# Reading the interface between a minibinder and FK506-binding protein 1

The target is FK506-binding protein 1: MSEELPQIEIVQEGDNTTFAKPGDTVTIHYDGKLTNGKEFDSSRKRGKPFTCTVGVGQVIKGWDISLTNNYGKGGANLPKISKGTKAILTIPPNLAYGPRGIPPIIGPNETLVFEVELLGVNGQ

The starting design is a 76-residue minibinder: MSEVVRKAKEAAEEKGKISSMSDEELEEAAEAMREALRRGENMYIAFIRVLKRRGYGLVNAAEIMYALYDELKRRQ

In silico complex, binder last:
Amino acid sequence: MSEELPQIEIVQEGDNTTFAKPGDTVTIHYDGKLTNGKEFDSSRKRGKPFTCTVGVGQVIKGWDISLTNNYGKGGANLPKISKGTKAILTIPPNLAYGPRGIPPIIGPNETLVFEVELLGVNGQ
Amino acid sequence: MSEVVRKAKEAAEEKGKISSMSDEELEEAAEAMREALRRGENMYIAFIRVLKRRGYGLVNAAEIMYALYDELKRRQ
Repeated sequence: MSEELPQIEIVQEGDNTTFAKPGDTVTIHYDGKLTNGKEFDSSRKRGKPFTCTVGVGQVIKGWDISLTNNYGKGGANLPKISKGTKAILTIPPNLAYGPRGIPPIIGPNETLVFEVELLGVNGQ
Repeated sequence: MSEVVRKAKEAAEEKGKISSMSDEELEEAAEAMREALRRGENMYIAFIRVLKRRGYGLVNAAEIMYALYDELKRRQ
């Protein structure tokens, strides 16, 4: 019955004025980890901020929901993420890679934890 | 565009997912996966190497990777 949402913990507040909407391009630094702390991906280790279009299915659903505030619809305990925000996203498997995972990197039904920093929206 | 990539894009699109990768990048990924299949190697790892070489992250991998995998396995 209920629509599942990611958990968002704001670690550092952003500007609270610049928010991404579906179709916007965002620039992010992120570190992705399994719940056991094992890192599976990092833009910081690649040395380059990551850029993607949100809210349109180009990235895992948990990111689309987190970065657009549920496509503008909000949700219970779903803080908004503005430019400059550092947050921890806890993304359940059905909003990530589900029962298939990406073996052997991400097992079936893995919850993913992303430490993210929203650097910009549409080049701003 | 190869039939494999075309069908994979259609399958992903029916699930509301649009690939960030271009047709050319998807062809490269599909060929890497096909070669991995021939060698008995992990097709997901082959896809991910192309993905990362082209500047994408794992968060881009989702449905298009699965669609390519399924199509290549069907043709085996």

The target's site includes a hydrophobic pocket lined by Tyr30, Phe50, Val59, Ile60, Trp63 and Phe114. Around it lie a strand carrying Phe40 and Asp41, a loop from Val56 to Ile60, and a longer loop from Tyr97 to Ile106. All structures and binding outcomes here are computed rather than measured.

Each variant is made from the incumbent, the best design so far, and compared with it. A mutation is carried forward only when its variant becomes the incumbent.

## The helices and the loop between them

What happens when M65W puts tryptophan into the binder's fourth helix? Binding is predicted to weaken greatly. Binder Met65 rests against target Ile102, whereas the variant cannot be placed on the target with confidence. A rigid indole may not fit where a flexible methionine does, but there is no reliable structure to confirm it.

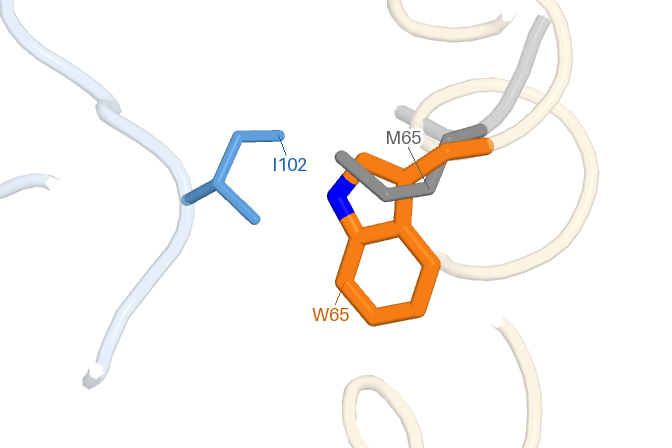
M65W beside target Ile102, with the old side chain in gray, the new one in orange and the target in blue. These views use one predicted model apiece and draw its polar contacts as dashes; the description keeps to bonds found in a majority of the models.

Does K52R, exchanging positive side chains in the binder's third helix, make a difference? It scores about level with the incumbent, which stays. Binder Lys52 forms a salt bridge with target Asp41 but also sits near the positive target Arg46. Arginine replaces both interactions with a hydrogen bond to the backbone of target Phe40, so gains and losses may cancel.

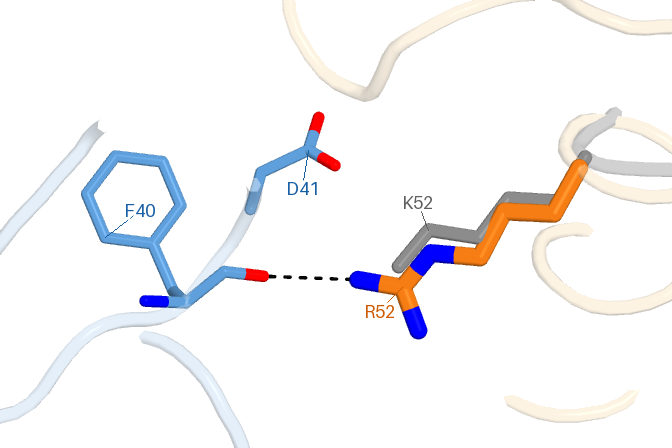
K52R with target Phe40 and Asp41.

What does A62S do by adding a hydroxyl to the binder loop before the fourth helix? It is predicted to strengthen binding greatly, and this variant becomes the incumbent. Alanine only grazes target Ile60 and Tyr97, and serine has no consistent target contact. Elsewhere, the backbone of binder Ala61 gains a hydrogen bond to target Tyr97, while binder Ser20 loses one to target Gln58. Serine may act indirectly, by settling the loop's shape.

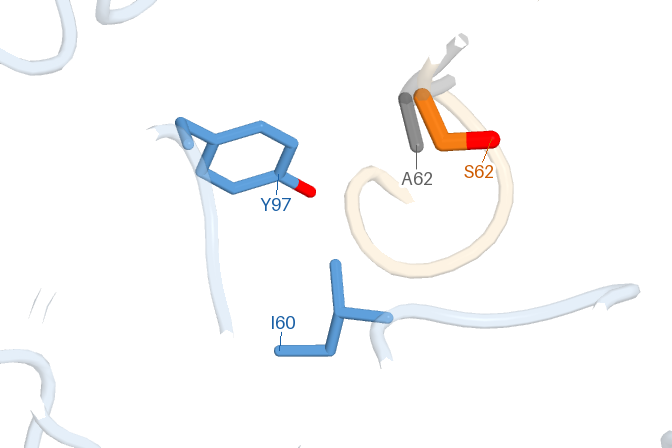
A62S with target Ile60 and Tyr97.

How does N60Q, lengthening an amide in the same binder loop, fare? The variant scores below the incumbent. Both side chains lie against target Phe50, but only asparagine hydrogen-bonds to the backbone of target Gln58. Binder Ala61 also loses its bond to target Tyr97, and binder Ser20 switches from that glutamine's backbone to its side chain. The extra methylene seems to upset a closely spaced network.

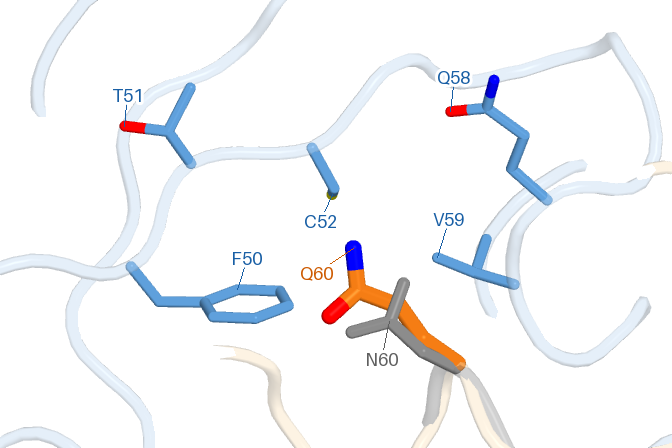
N60Q with target Phe50, Gln58 and their neighbours.

What follows when L58D brings a negative charge into this binder loop? Predicted binding weakens. Aspartate keeps leucine's contacts with target Phe40 and Asp41, along with the backbone's hydrogen bonds to target Asp41 and Tyr97. However, it loses target Ile102 and sets its charge beside that of Asp41. Repulsion and reduced hydrophobic contact probably both contribute.

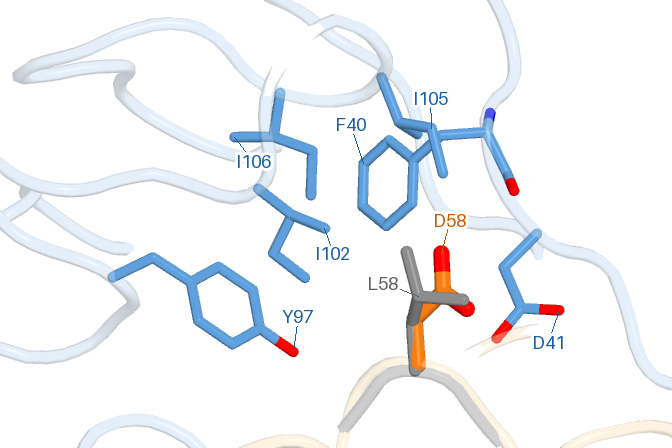
L58D among target Phe40, Asp41, Tyr97 and Ile102.

## The target's flanking loops

How does the binder's fourth helix respond to Y66K? This variant scores far below the incumbent. Binder Tyr66 lies along target Arg100 and hydrogen-bonds to the backbones of target Tyr97 and Gly101. Lysine loses the Gly101 bond and keeps the other contacts, but a flexible cation is probably a poorer neighbour for arginine than an aromatic ring. Distant contacts go too, including those of binder Ile18 and Asn60 with target Gln58.

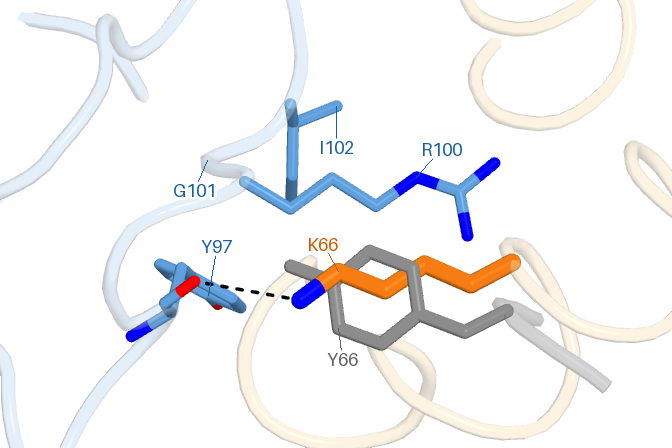
Y66K with target Tyr97, Arg100, Gly101 and Ile102.

What if I18S puts a small polar residue in an earlier binder loop? The mutation is predicted to weaken binding. Isoleucine leans on target Gln58 and makes a backbone-to-backbone hydrogen bond with target Gly57. Serine trades both for a bond to the backbone of target Val56, suggesting that the binder loop sits differently with a smaller side chain.

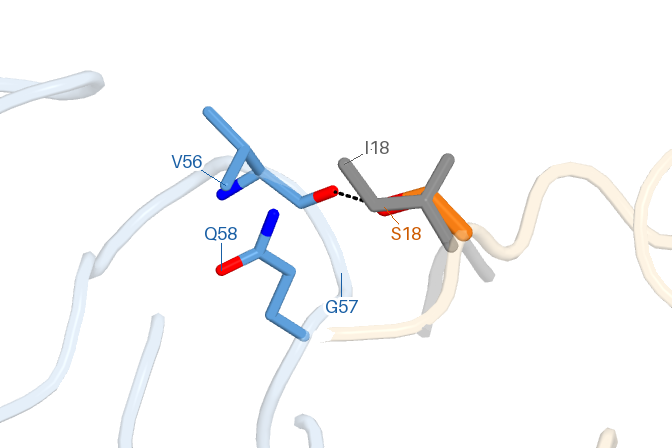
I18S with target Val56, Gly57 and Gln58.

Where does N42M, in the loop before the binder's third helix, leave the design? It scores below the incumbent. Asparagine's hydrogen bond to the backbone of target Pro103 gives way to nonpolar contact with target Pro104, which apparently does not compensate. The bond from binder Ala61 to target Tyr97 also disappears.

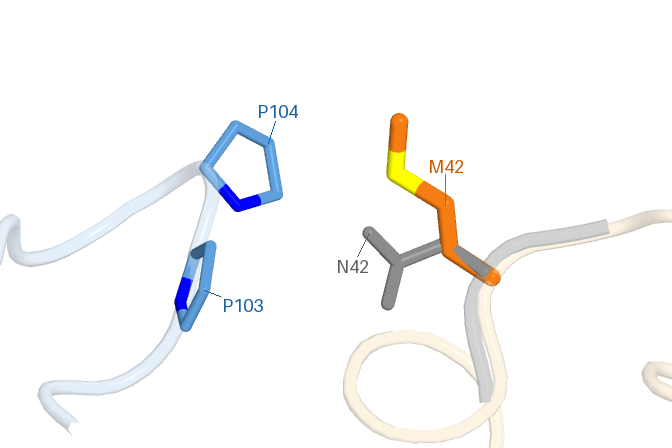
N42M with target Pro103 and Pro104.

What comes of Y44Q, replacing a ring with an amide in the binder's third helix? Weaker binding is predicted. Binder Tyr44 hydrogen-bonds to target Arg100 while covering target Ile102 and Pro103. Glutamine merely brushes Ile102, so this spot appears to suit a broad ring with a polar tip.

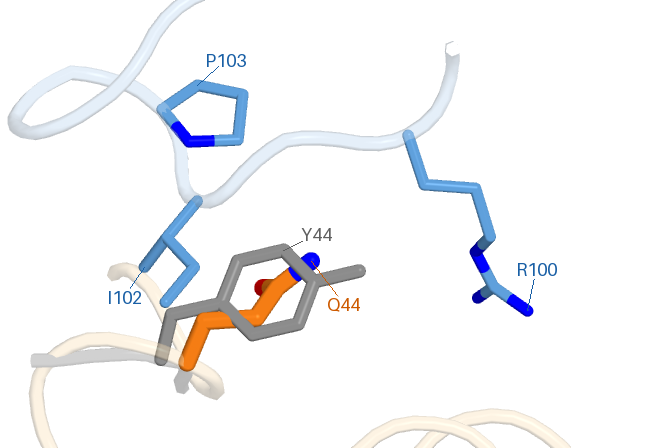
Y44Q with target Arg100, Ile102 and Pro103.

Back at binder position 42, how does the longer amide of N42Q compare? It scores below the incumbent. Like methionine, glutamine meets target Pro104 and gives up the bond to target Pro103. Binder Ala61 again loses its bond to target Tyr97, although binder Leu58 gains contact with target Ile106. Together, the two variants suggest that asparagine's shorter reach matters, since an amide alone is not enough.

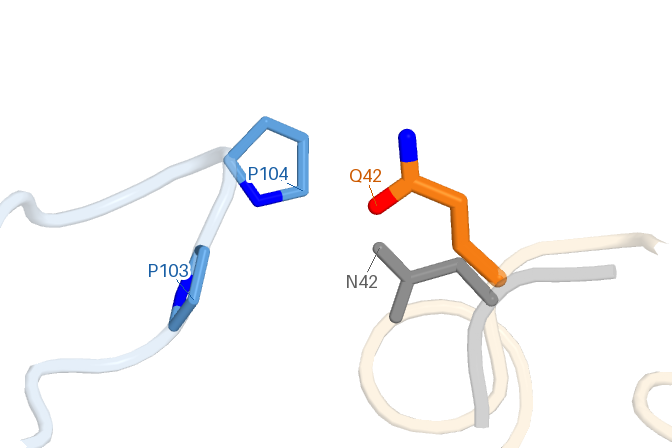
N42Q with target Pro103 and Pro104.

What is the effect of I45E, which adds a charge to the binder's third helix? Predicted binding is essentially unchanged, and the incumbent remains. Isoleucine touches target Pro104 and Ile105, while glutamate keeps only the proline, and binder Leu58 picks up target Ile106. Glutamate's methylenes may supply enough contact while its charge faces water.

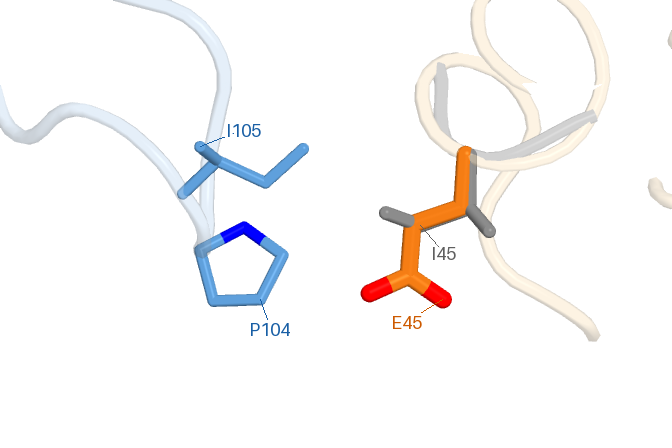
I45E with target Pro104 and Ile105.

How does an aromatic ring fare in the earlier binder loop, with I18Y? The variant scores above the incumbent and replaces it, now carrying I18Y+A62S. Tyrosine retains the backbone bond to target Gly57 but loses isoleucine's contact with target Gln58. Both bulky residues keep the bond that serine loses, so size may help position the loop. The contacts do not explain tyrosine's advantage over isoleucine.

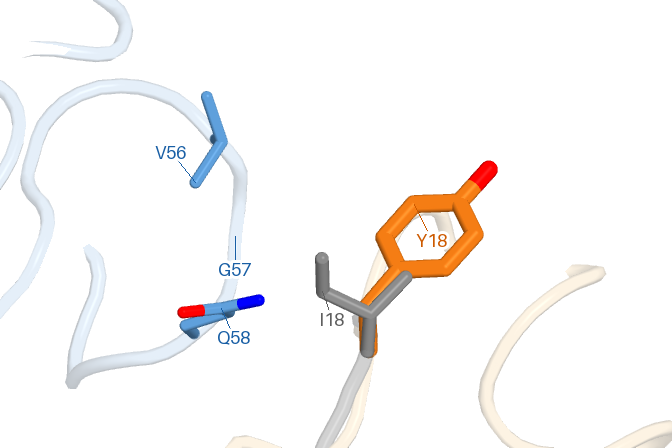
I18Y with target Val56, Gly57 and Gln58.

## The pocket and its surroundings

Does it matter if L58V shortens a hydrophobic side chain in the binder's central loop? The result is roughly a tie, so leucine stays. Valine preserves the backbone hydrogen bonds and the contacts with target Phe40 and Asp41, but touches target Tyr97 instead of Ile102. Binder Ile48 now reaches that isoleucine, while binder Ile45 loses target Ile105. Compared with aspartate, valine suggests that nonpolar character matters more here than exact length.

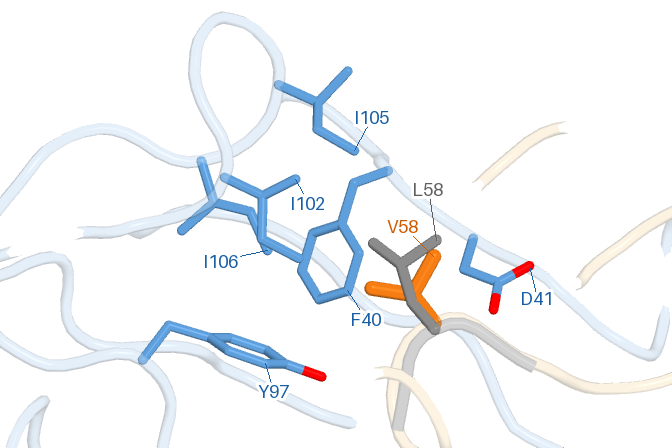
L58V among target Phe40, Asp41, Tyr97 and Ile102.

And what of Y56I, two residues earlier in the binder? It is predicted to weaken binding sharply. Tyrosine has only a glancing contact with target Phe50, and isoleucine an equally faint one with target Arg46. Binder Ser20 loses its bond to the backbone of target Gln58. These changes hardly explain so large an effect; the ring may support the binder's own structure.

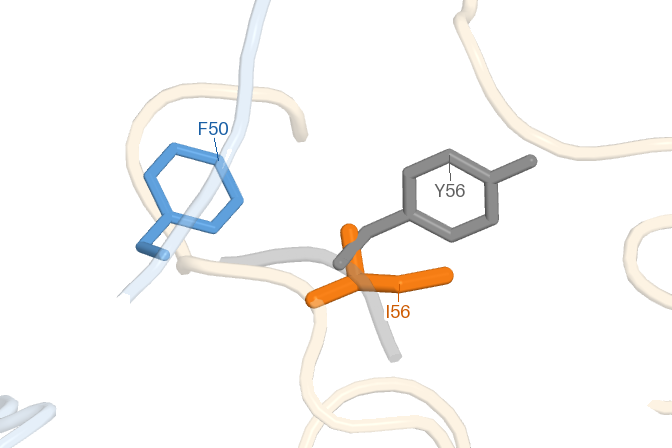
Y56I beside target Phe50.

What happens as S20Q extends a polar side chain in the earlier binder loop? The design scores below the incumbent. Serine hydrogen-bonds to the backbone of target Gln58, whereas glutamine bonds to that of target Thr51 and touches target Cys52 and Gln58. Binder Val59 and Asn60 also gain contacts, with target Tyr97 and Phe50 respectively. The additions may not repay the loss of serine's bond and the cost of ordering a longer chain.

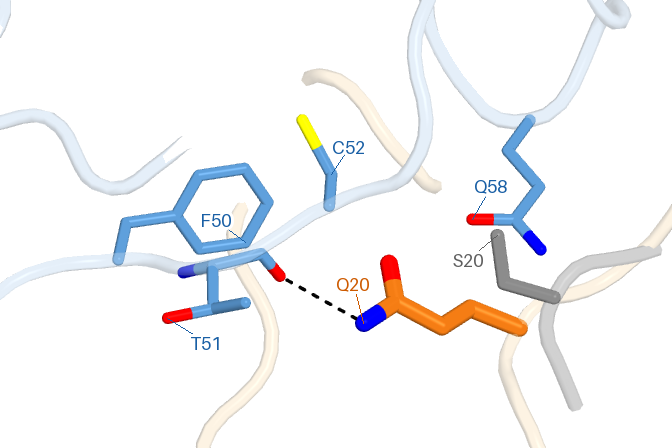
S20Q with target Phe50, Thr51, Cys52 and Gln58.

What does I64V do by trimming a carbon from the binder's fourth helix? Binding is predicted to strengthen, and the mutation joins I18Y+A62S in a new incumbent. Neither side chain makes lasting contact with the target. Binder Lys17 loses contact with target Gly57, and binder Asn60 its bond to target Gln58, so the interface does not explain the gain. A change in the binder's internal packing is one possibility.

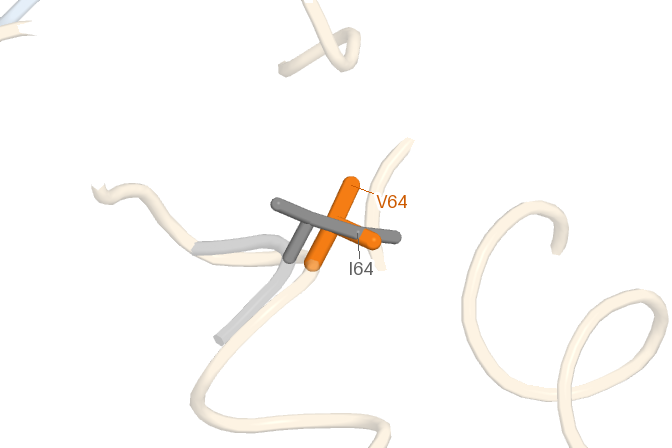
I64V, with no target residue near enough to be drawn.

How does the same trim play out in the binder's third helix, as I48V? It scores about the same as the incumbent and is not kept. The side chain exchanges target Ile102 for Ile105, and binder Lys52 gains a hydrogen bond to the backbone of target Phe40. One hydrophobic contact plausibly substitutes for another.

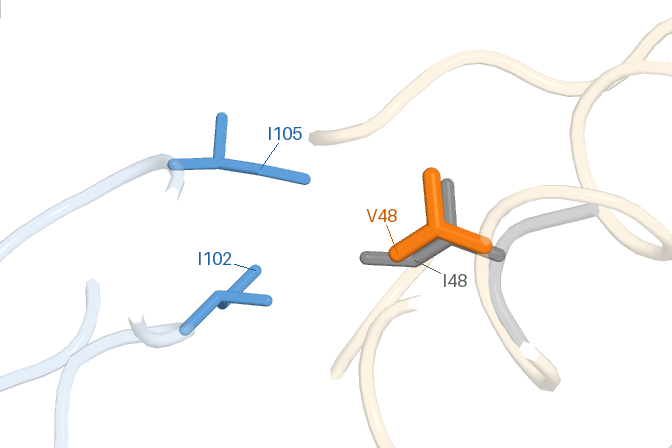
I48V with target Ile102 and Ile105.

What results when V59L enlarges a side chain in the binder's central loop? The mutation is predicted to weaken binding. Binder Val59 nestles among target Phe50, Val59, Ile60, Trp63 and Phe114, with a backbone-to-backbone bond to Ile60. Leucine reaches target Tyr30 but loses that bond and the contact with target Val59. Hydrogen bonds from binder Ser20 to target Gln58, and from binder Ala61 and Tyr66 to target Tyr97, also vanish. The larger residue probably displaces the surrounding backbone.

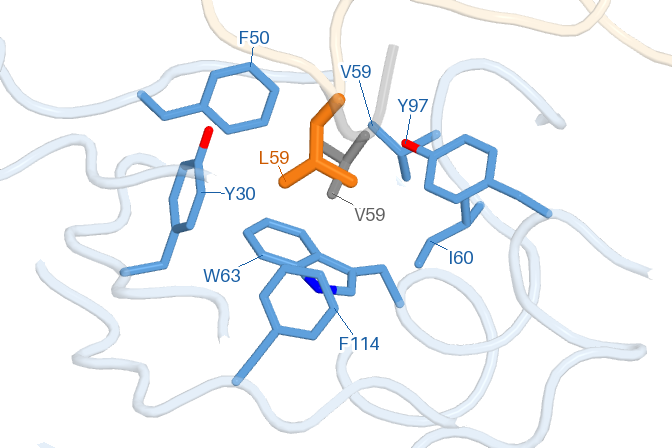
V59L among target Tyr30, Phe50, Val59, Ile60, Trp63, Tyr97 and Phe114.

## The whole interface

The best design carries I18Y+A62S+I64V, scores far above the start and has a confidently predicted interface. Its sequence is: MSEVVRKAKEAAEEKGKYSSMSDEELEEAAEAMREALRRGENMYIAFIRVLKRRGYGLVNASEVMYALYDELKRRQ

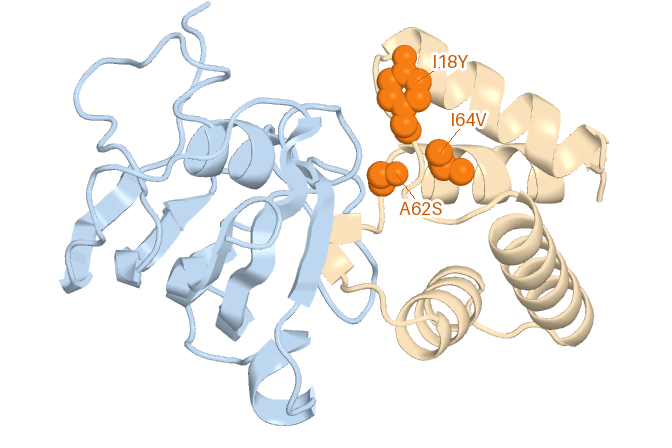
The final complex, with the target in pale blue, the binder in pale orange and the side chains of I18Y+A62S+I64V as orange spheres.

The predictions favor a binder loop that seats valine at position 59 in the pocket, has a nonpolar residue at 58, and offers backbone hydrogen bonds to target Asp41, Ile60 and Tyr97. Along the target's longer loop, they favor binder Tyr44 and Tyr66 for combined packing and hydrogen bonding, a short amide at 42, and methionine over tryptophan at 65. Binder Asp70 forms a salt bridge with target Arg100, though no variant tests it. Beside the target's shorter loop, binder Tyr18 and Ser20 are preferred.

Binder Tyr56, Ser62 and Val64 are also favored despite little direct contact, perhaps because they shape the binder itself, while positions 45, 48 and 52 tolerate the mutations tried. The predictions argue against a negative charge beside target Asp41, lysine in place of the ring against target Arg100, and longer side chains that gain contacts at the expense of existing hydrogen bonds to the target's backbone.